Q: Methionine turns up again and again at this site on the target, a DUF1579 family protein from Bacteroidota. What does it offer a binder?

The target's sequence: MIKKLTLILLIIQSFTMNAQEKDPWSVYMTPTSIHELFSKYEGEFQMEIEMNGLNEPVLISSSHKMILGGRFLELKQKGKMMGMDYESIYTIGYNTIDSTISMTTITNMGTGTLALQGEWNENTKTATLYGKLTNPVSKQSINVRQTLEFIDDNTIIIQSFDQEEDKPEKKTVEYKFVRL

The starting binder, a 94-residue minibinder: GENYDGLTEDEAQVVVFDLINEIMAIVKELEEGSDPDDPDDLIDLMFAEQVKMVVMRVIAMPMRGVGDPRDSAKELRALLKLARAQQRKHRRRK

Co-folded model of the target and the binder:
């Protein structure tokens, strides 16, 4: 009788000692300082698109807001690219359990979704993200690497690098978001 | 006339964007000068939409690091000739 009660109390004490650690579901569900950083980039920006051979950057309006209870930053673009209607949506997230950055991009230039993941560097406020696309002509996979930099309170830079199988990686485009 | 094979990729990419600018200036003229309720103007608007589809594809290729800009320049030069012919037809009706 007494030995069983003692064992039960020891088990309860073990649970209470572990209760000093944050509950994993609470950690997973709760925005952190990184999501607060993302929230500083709400508002109206201009996206500057640079590509090799383009004399002047293409300038497109970008409207940014935190969504889903402060857990994701949405960057929504609408404007003209060389006289044609252009729209795109970026969604940036941070998973508090595995410390990964995610970024998805969809545009009116195709039906493919670019889904990227990578590691966050808190010291530099940067991430390098990886994903894949399919070349619509060759059907071969394209390895995509993008760098995401929160330069200062008014500036985000995304650089994009594509690598088709058996070819060297090359920089394809740079996006610079500057607060209006 | 349509030989861009002697250009580097970087040089050809400049030519591609220059051709796009010329083509899109014509598209803008067709779109702004056309009434969709006029059957002849509707043809110009439909042509402009087809041109924009080609141009969009050509812009998307370098953003994905695919294709050869020398081939794109050849295609766009042919498209520019067609666009100029359509522009002349449009102007004659006005």

A: A flexible, oily side chain to pack against. The target's Met51, Met82, Met84 and Met109 all meet the binder's first or second helix. Every structure and outcome here comes from computation, not from experimental measurement.

Q: The first trial is Phe17Ser. The binder's Phe17, in the first helix, rests against the target's Met51, Gly53, Leu54 and Met82. True or false: the change is predicted to favor binding.

A: False; it strongly disfavors predicted binding, and the binder no longer has a reliable placement. Small, polar serine probably cannot cover the hydrophobic patch that the ring covers. The starting design stays.

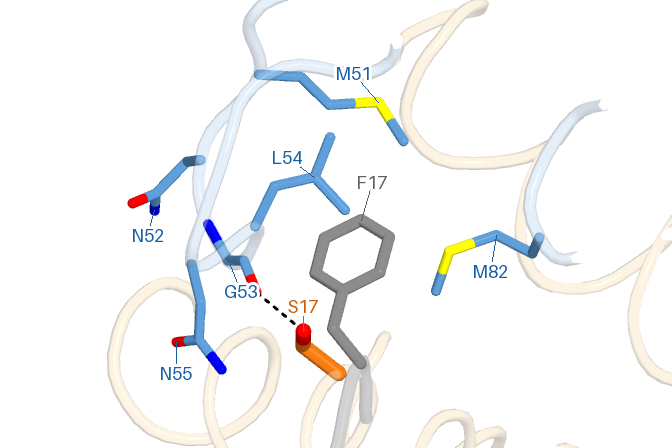
Phe17Ser by the target's Met51, Gly53, Leu54 and Met82, with the old side chain gray, the new one orange and target residues blue. Each close-up shows one of several predicted models, with close polar atoms joined by dashes; the discussion ignores those that don't recur across predictions.

Q: The binder's Val14, in the same helix, touches the target's Gly53. What happens to predicted affinity with Val14Lys?

A: It holds steady. Lysine hydrogen-bonds to the target's Asn55 instead, apparently an even trade. Valine stays.

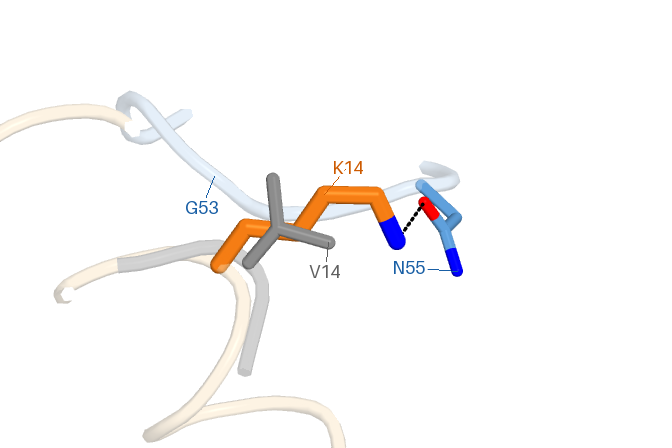
Val14Lys with the target's Gly53 and Asn55.

Q: Next is Phe17Trp + Arg64Leu. Phe17 has the contacts just described, and the binder's Arg64, in the second helix, leans on the target's Leu133. Does the pair improve predicted binding?

A: Yes, and both changes are carried forward. Trp17 lies against the target's Met51, Gly53 and Leu54 and hydrogen-bonds to the backbone of Asn52. Leu64 only grazes the target's Leu133, Ile142, Asp162 and Thr172. Tryptophan may help by combining a broad ring with a hydrogen-bond donor, but neither change is tested alone, so neither can take the credit.

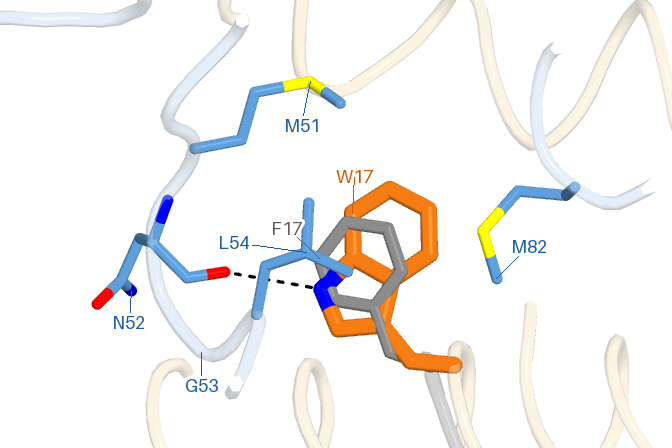
Phe17Trp with the target's Met51, Asn52, Gly53, Leu54 and Met82.

Q: The binder's Met56, in the second helix, contacts the target's Met84 and Met109. Would you expect Met56Arg to loosen the binder's hold?

A: No, the modelled hold is about the same. Arginine meets both methionines, probably using its long carbon stem much as methionine does. Elsewhere, the binder's Leu64 gains the target's Pro136, while its Met63 loses the target's Met109. The change is not kept.

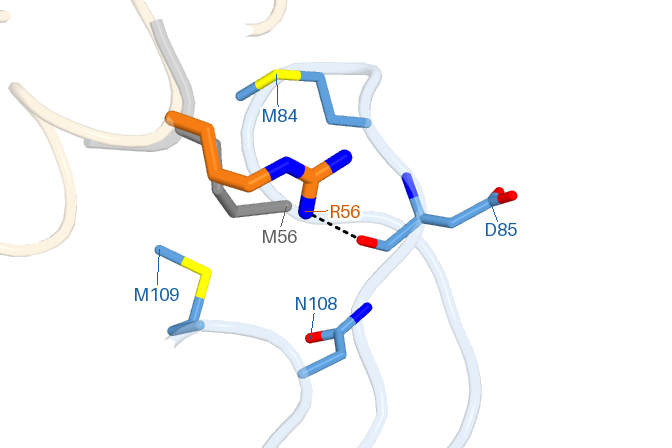
Met56Arg with the target's Met84, Asp85, Asn108 and Met109.

Q: One turn along, the binder's Ala60 touches the target's Met109. Is the Ala60Ile variant predicted to bind worse than the best design so far?

A: No, they're comparable. Isoleucine touches the same methionine and finds no new partner, so the extra bulk seems to add little. Alanine stays.

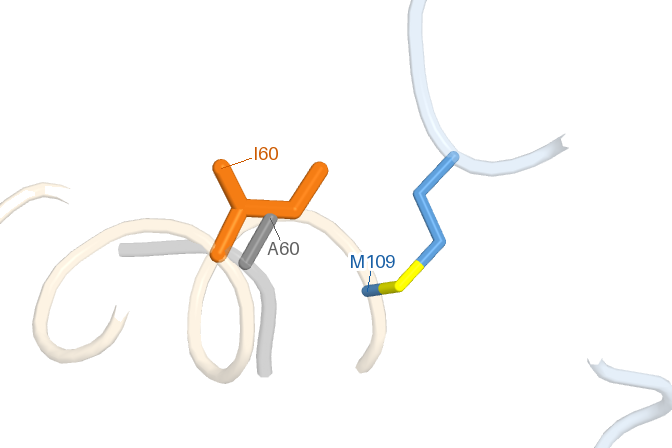
Ala60Ile beside the target's Met109.

Q: Now Trp17Glu + Leu64Phe. The binder's Trp17 covers the target's Met51, Gly53 and Leu54 and bonds to Asn52, while Leu64 lightly brushes Leu133 and its neighbors. True or false: the pair is predicted to favor binding.

A: False; predicted binding is far worse, with no dependable bound arrangement, and both changes are dropped. Replacing the ring with a charge on a hydrophobic patch is the likely cause, given the serine result, though Phe64 may contribute.

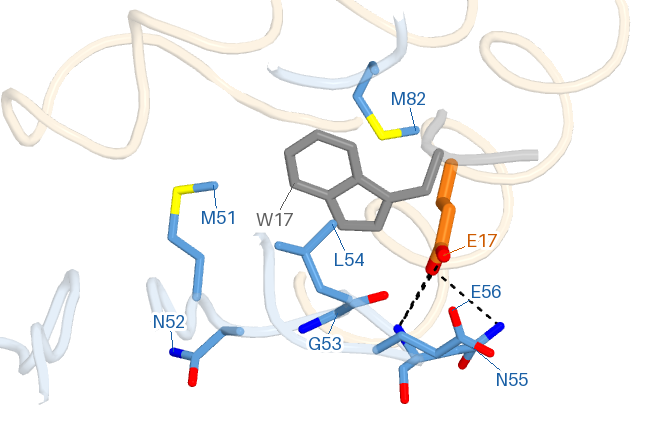
Trp17Glu near the target's Met51, Asn52, Gly53, Leu54 and Met82.

Q: The binder's Val55, in the second helix, sits against the target's Met84. What happens to computed affinity with Val55Ile?

A: It stays about level. Isoleucine keeps the Met84 contact, and a similar branched side chain just one carbon larger presumably fits the same space. Valine remains.

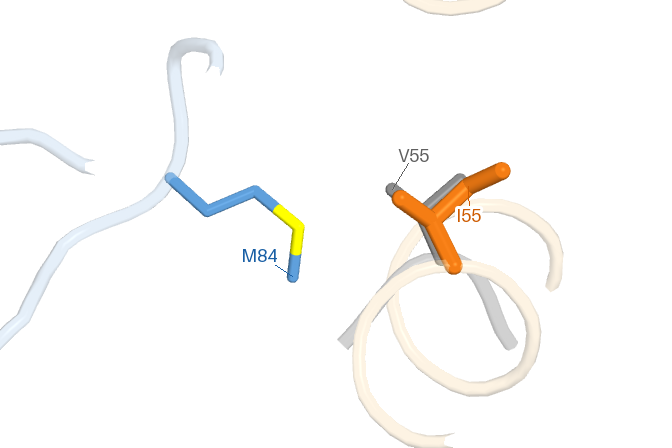
Val55Ile beside the target's Met84.

Q: Back to the binder's Met56, which touches the target's Met84 and Met109. Does Met56Gln improve predicted binding?

A: No, it's roughly neutral and is not kept. Glutamine retains both contacts and hydrogen-bonds to the backbone of the target's Asn108, and the binder's Leu64 again reaches the target's Pro136. Together with arginine, this suggests that the position accepts long, flexible side chains even with polar tips.

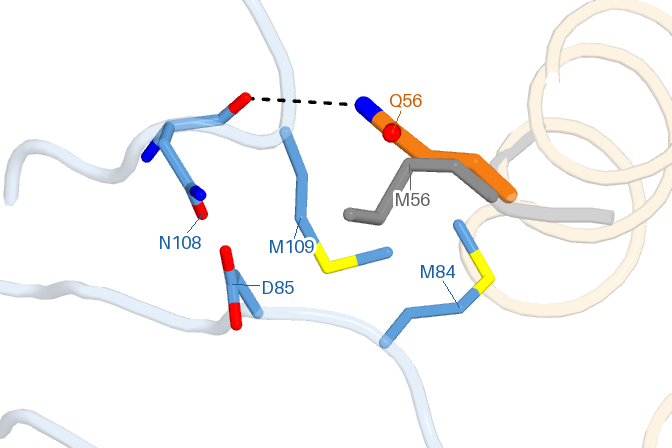
Met56Gln with the target's Met84, Asp85, Asn108 and Met109.

Q: Would you expect Val55Tyr, replacing the binder's valine against the target's Met84, to loosen the hold?

A: Yes, the predicted hold loosens greatly, so valine stays. Tyrosine lies on the target's Met82 instead and hydrogen-bonds to its backbone. The binder's Trp17 and Met24 also pick up Met82, but Met24 loses the target's Met84 and Val14 loses Gly53. Since isoleucine is tolerated, the ring is probably too bulky here and shifts the surrounding fit.

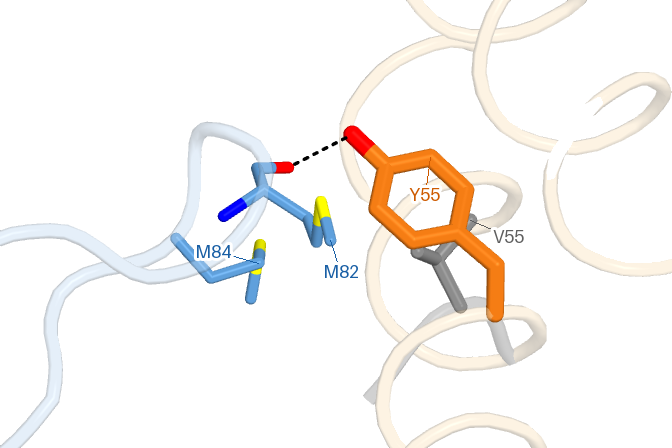
Val55Tyr with the target's Met82 and Met84.

Q: The binder's Ile20, in the first helix, contacts the target's Met82. Is the Ile20Met variant predicted to bind worse than the best design so far?

A: No, the two are on a par. Met20 only skims Met82, but the binder's Trp17 and Met24 now meet it, perhaps compensating. The binder's Met63 loses contact with the target's Met81. Isoleucine stays.

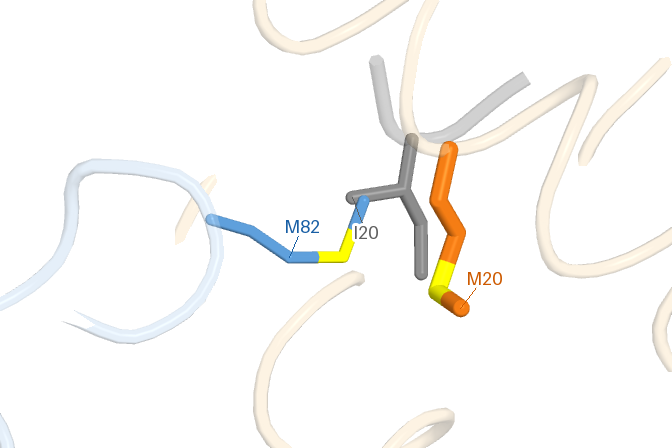
Ile20Met beside the target's Met82.

Q: The binder's Pro62, in the second helix, just brushes the target's Thr172. True or false: Pro62Ile is predicted to favor binding.

A: True, and it joins the best design so far. Ile62 makes only faint contact with the target's Met51 and Thr172, which hardly explains the gain. Proline lacks the backbone hydrogen that a helix uses for bonding, so replacing it may settle the helix. Elsewhere, the binder's Gln13 gains the target's Asn52 and Trp17 gains Met82, while Val14 eases away from Gly53.

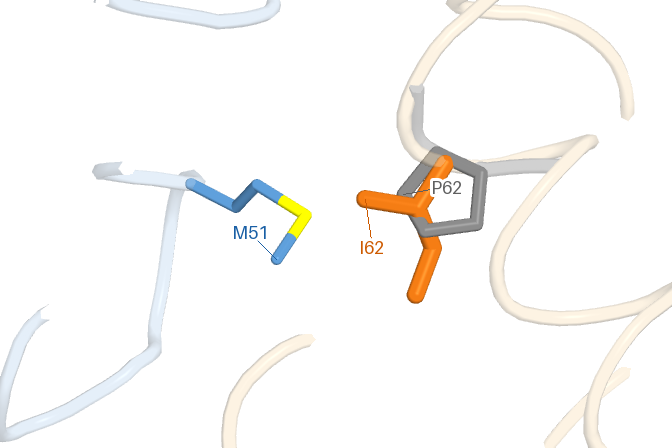
Pro62Ile beside the target's Met51.

Q: Consider Val14Asp + Trp17Gln. The binder's Val14 now grazes the target's Gly53, and Trp17 spans Met51, Gly53, Leu54 and Met82 while bonding to the backbone of Asn52. What happens to predicted affinity?

A: It falls sharply, and neither change is kept. Gln17 rests only on the target's Leu54 and hydrogen-bonds to the backbone of Asn55, while Asp14 skims Gly53 and Asn55. The binder's Gln13 moves from the target's Asn52 to Gly53, and its Ile59 gains Met51. Losing the ring probably matters most, as in the other polar replacements at 17, but the aspartate's share is unknown.

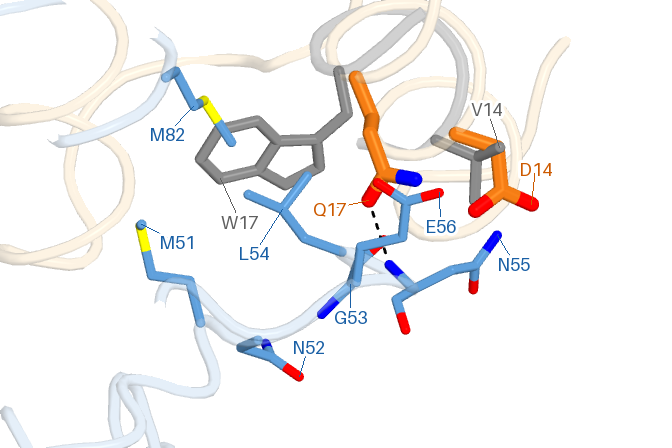
Val14Asp + Trp17Gln near the target's Met51, Gly53, Leu54, Asn55 and Met82.

Q: The binder's Asn21, in the first helix, has only slight contact with the target's Met82. Does Asn21Phe improve predicted binding?

A: No, it makes little difference. The ring settles against the target's Leu54 and Met82, and the binder's Val14 regains Gly53. These contacts don't explain the lack of a gain. Asparagine stays.

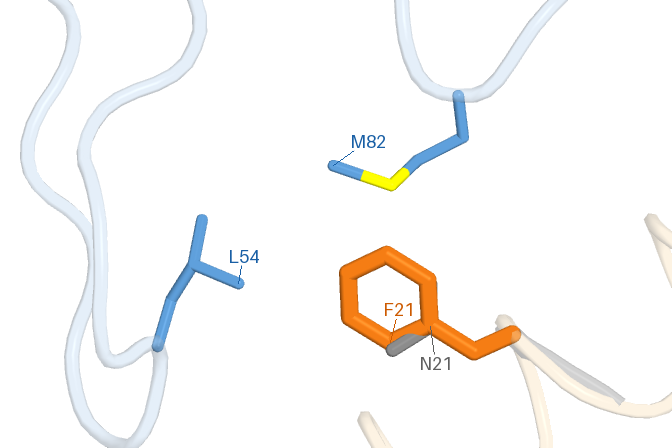
Asn21Phe with the target's Leu54 and Met82.

Q: The binder's Gln13, also in the first helix, lies against the target's Asn52. Would you expect Gln13Tyr to loosen the hold?

A: No, it tightens the predicted hold and is carried forward. Tyrosine keeps Asn52 and both rests on and hydrogen-bonds to the target's Lys170. The binder's Glu9 regains the salt bridge to that lysine seen in the starting design, and Val14 closes on Gly53. Tyrosine probably suits this polar spot because its ring can lie along lysine's stem while its hydroxyl offers a hydrogen bond.

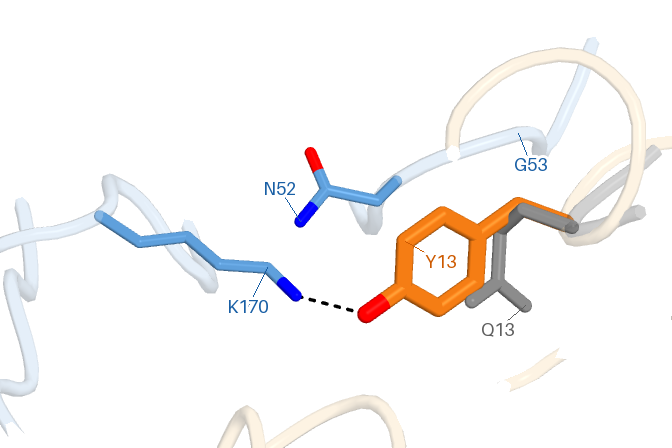
Gln13Tyr with the target's Asn52, Gly53 and Lys170.

Q: Now Glu9Ala + Met24Phe, both in the binder's first helix. Glu9 pairs with the target's Lys170, and Met24 touches its Met84. Is this variant predicted to bind worse than the best design so far?

A: Yes, worse, and both changes are dropped. Ala9 has no lasting target contact, and the binder's Tyr13 stops leaning on Lys170, although the backbone of its Gly65 hydrogen-bonds to that lysine. Phe24 touches the target's Met82 and Met84. The lost salt bridge is a plausible cause, but its effect cannot be separated from that of the new ring.

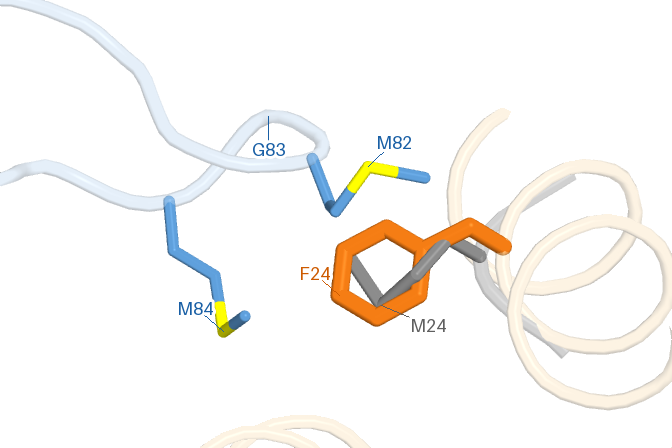
Met24Phe with the target's Met82, Gly83 and Met84.

Q: Asn21Phe comes up again, now with Tyr13 in the binder and Asn21 still grazing the target's Met82. True or false: it is predicted to favor binding.

A: False; predicted binding is essentially unaffected. Phenylalanine again meets the target's Leu54 and Met82, which suggests that extra coverage of this patch adds little beside Trp17. Asparagine stays.

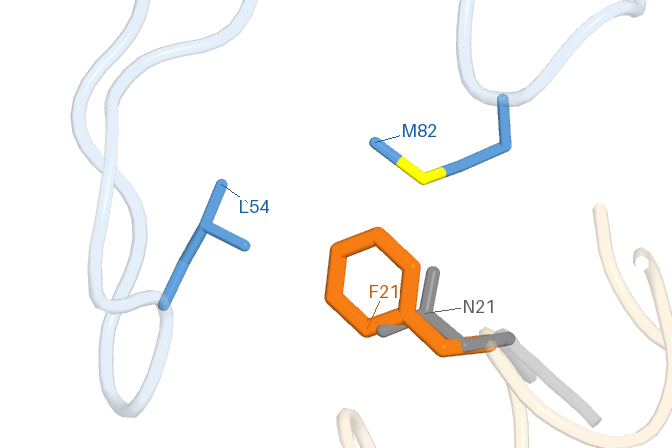
Asn21Phe beside the target's Leu54 and Met82.

Q: The binder's Ala60 now only brushes the target's Met109. What happens to computed affinity with Ala60Met?

A: It holds steady. Methionine makes fuller contact with Met109, while the binder's loop residue Val66 loses the target's Asn135. As with isoleucine, added bulk seems to buy little here, and alanine remains.

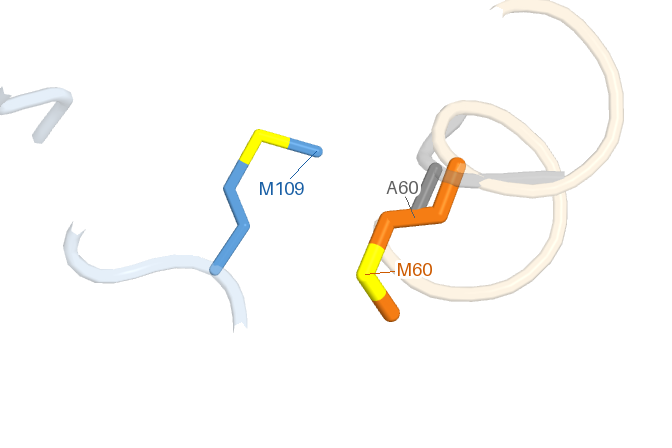
Ala60Met beside the target's Met109.

Q: Which design is best overall?

A: The one carrying Gln13Tyr + Phe17Trp + Pro62Ile + Arg64Leu. It is predicted to bind far better than the starting design, with a confidently modelled interface.

Its sequence: GENYDGLTEDEAYVVVWDLINEIMAIVKELEEGSDPDDPDDLIDLMFAEQVKMVVMRVIAMIMLGVGDPRDSAKELRALLKLARAQQRKHRRRK

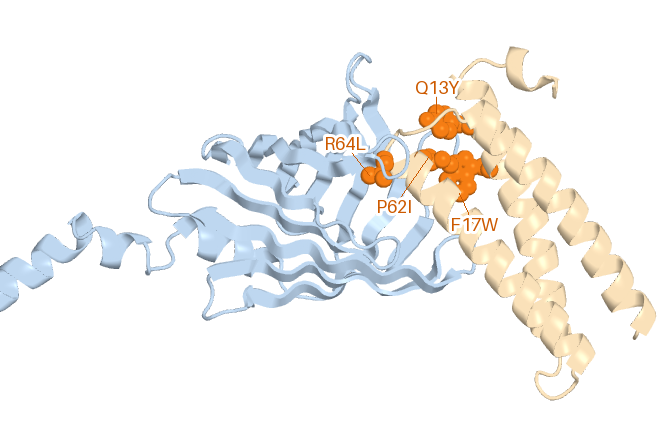
The whole final complex, with the target pale blue, the binder pale orange and the side chains that differ from the start as orange spheres.

Q: What does this target want from a binder?

A: The predictions favor a large aromatic side chain at binder position 17, over the target's Met51, Gly53, Leu54 and Met82. At the polar edge they favor tyrosine at 13, with glutamate at 9 apparently helping it engage the target's Lys170. Isoleucine is preferred to proline at 62, and leucine at 64 is supported only in company with Trp17.

The binder's Ile20, Met24, Val55, Met56, Ile59 and Met63 supply hydrophobic contact with the target's methionines, and its Val66 reaches the target's Asn135, Ile142 and Glu164. Positions 59, 63 and 66 are never varied, so their role rests on modelled contacts alone. Position 55 suits a compact branched side chain, while 56 tolerates long polar ones. Extra bulk at 21 or 60 brings no predicted gain.

The predictions argue against serine, glutamate or glutamine at 17, tyrosine at 55, and the pairing of alanine at 9 with phenylalanine at 24.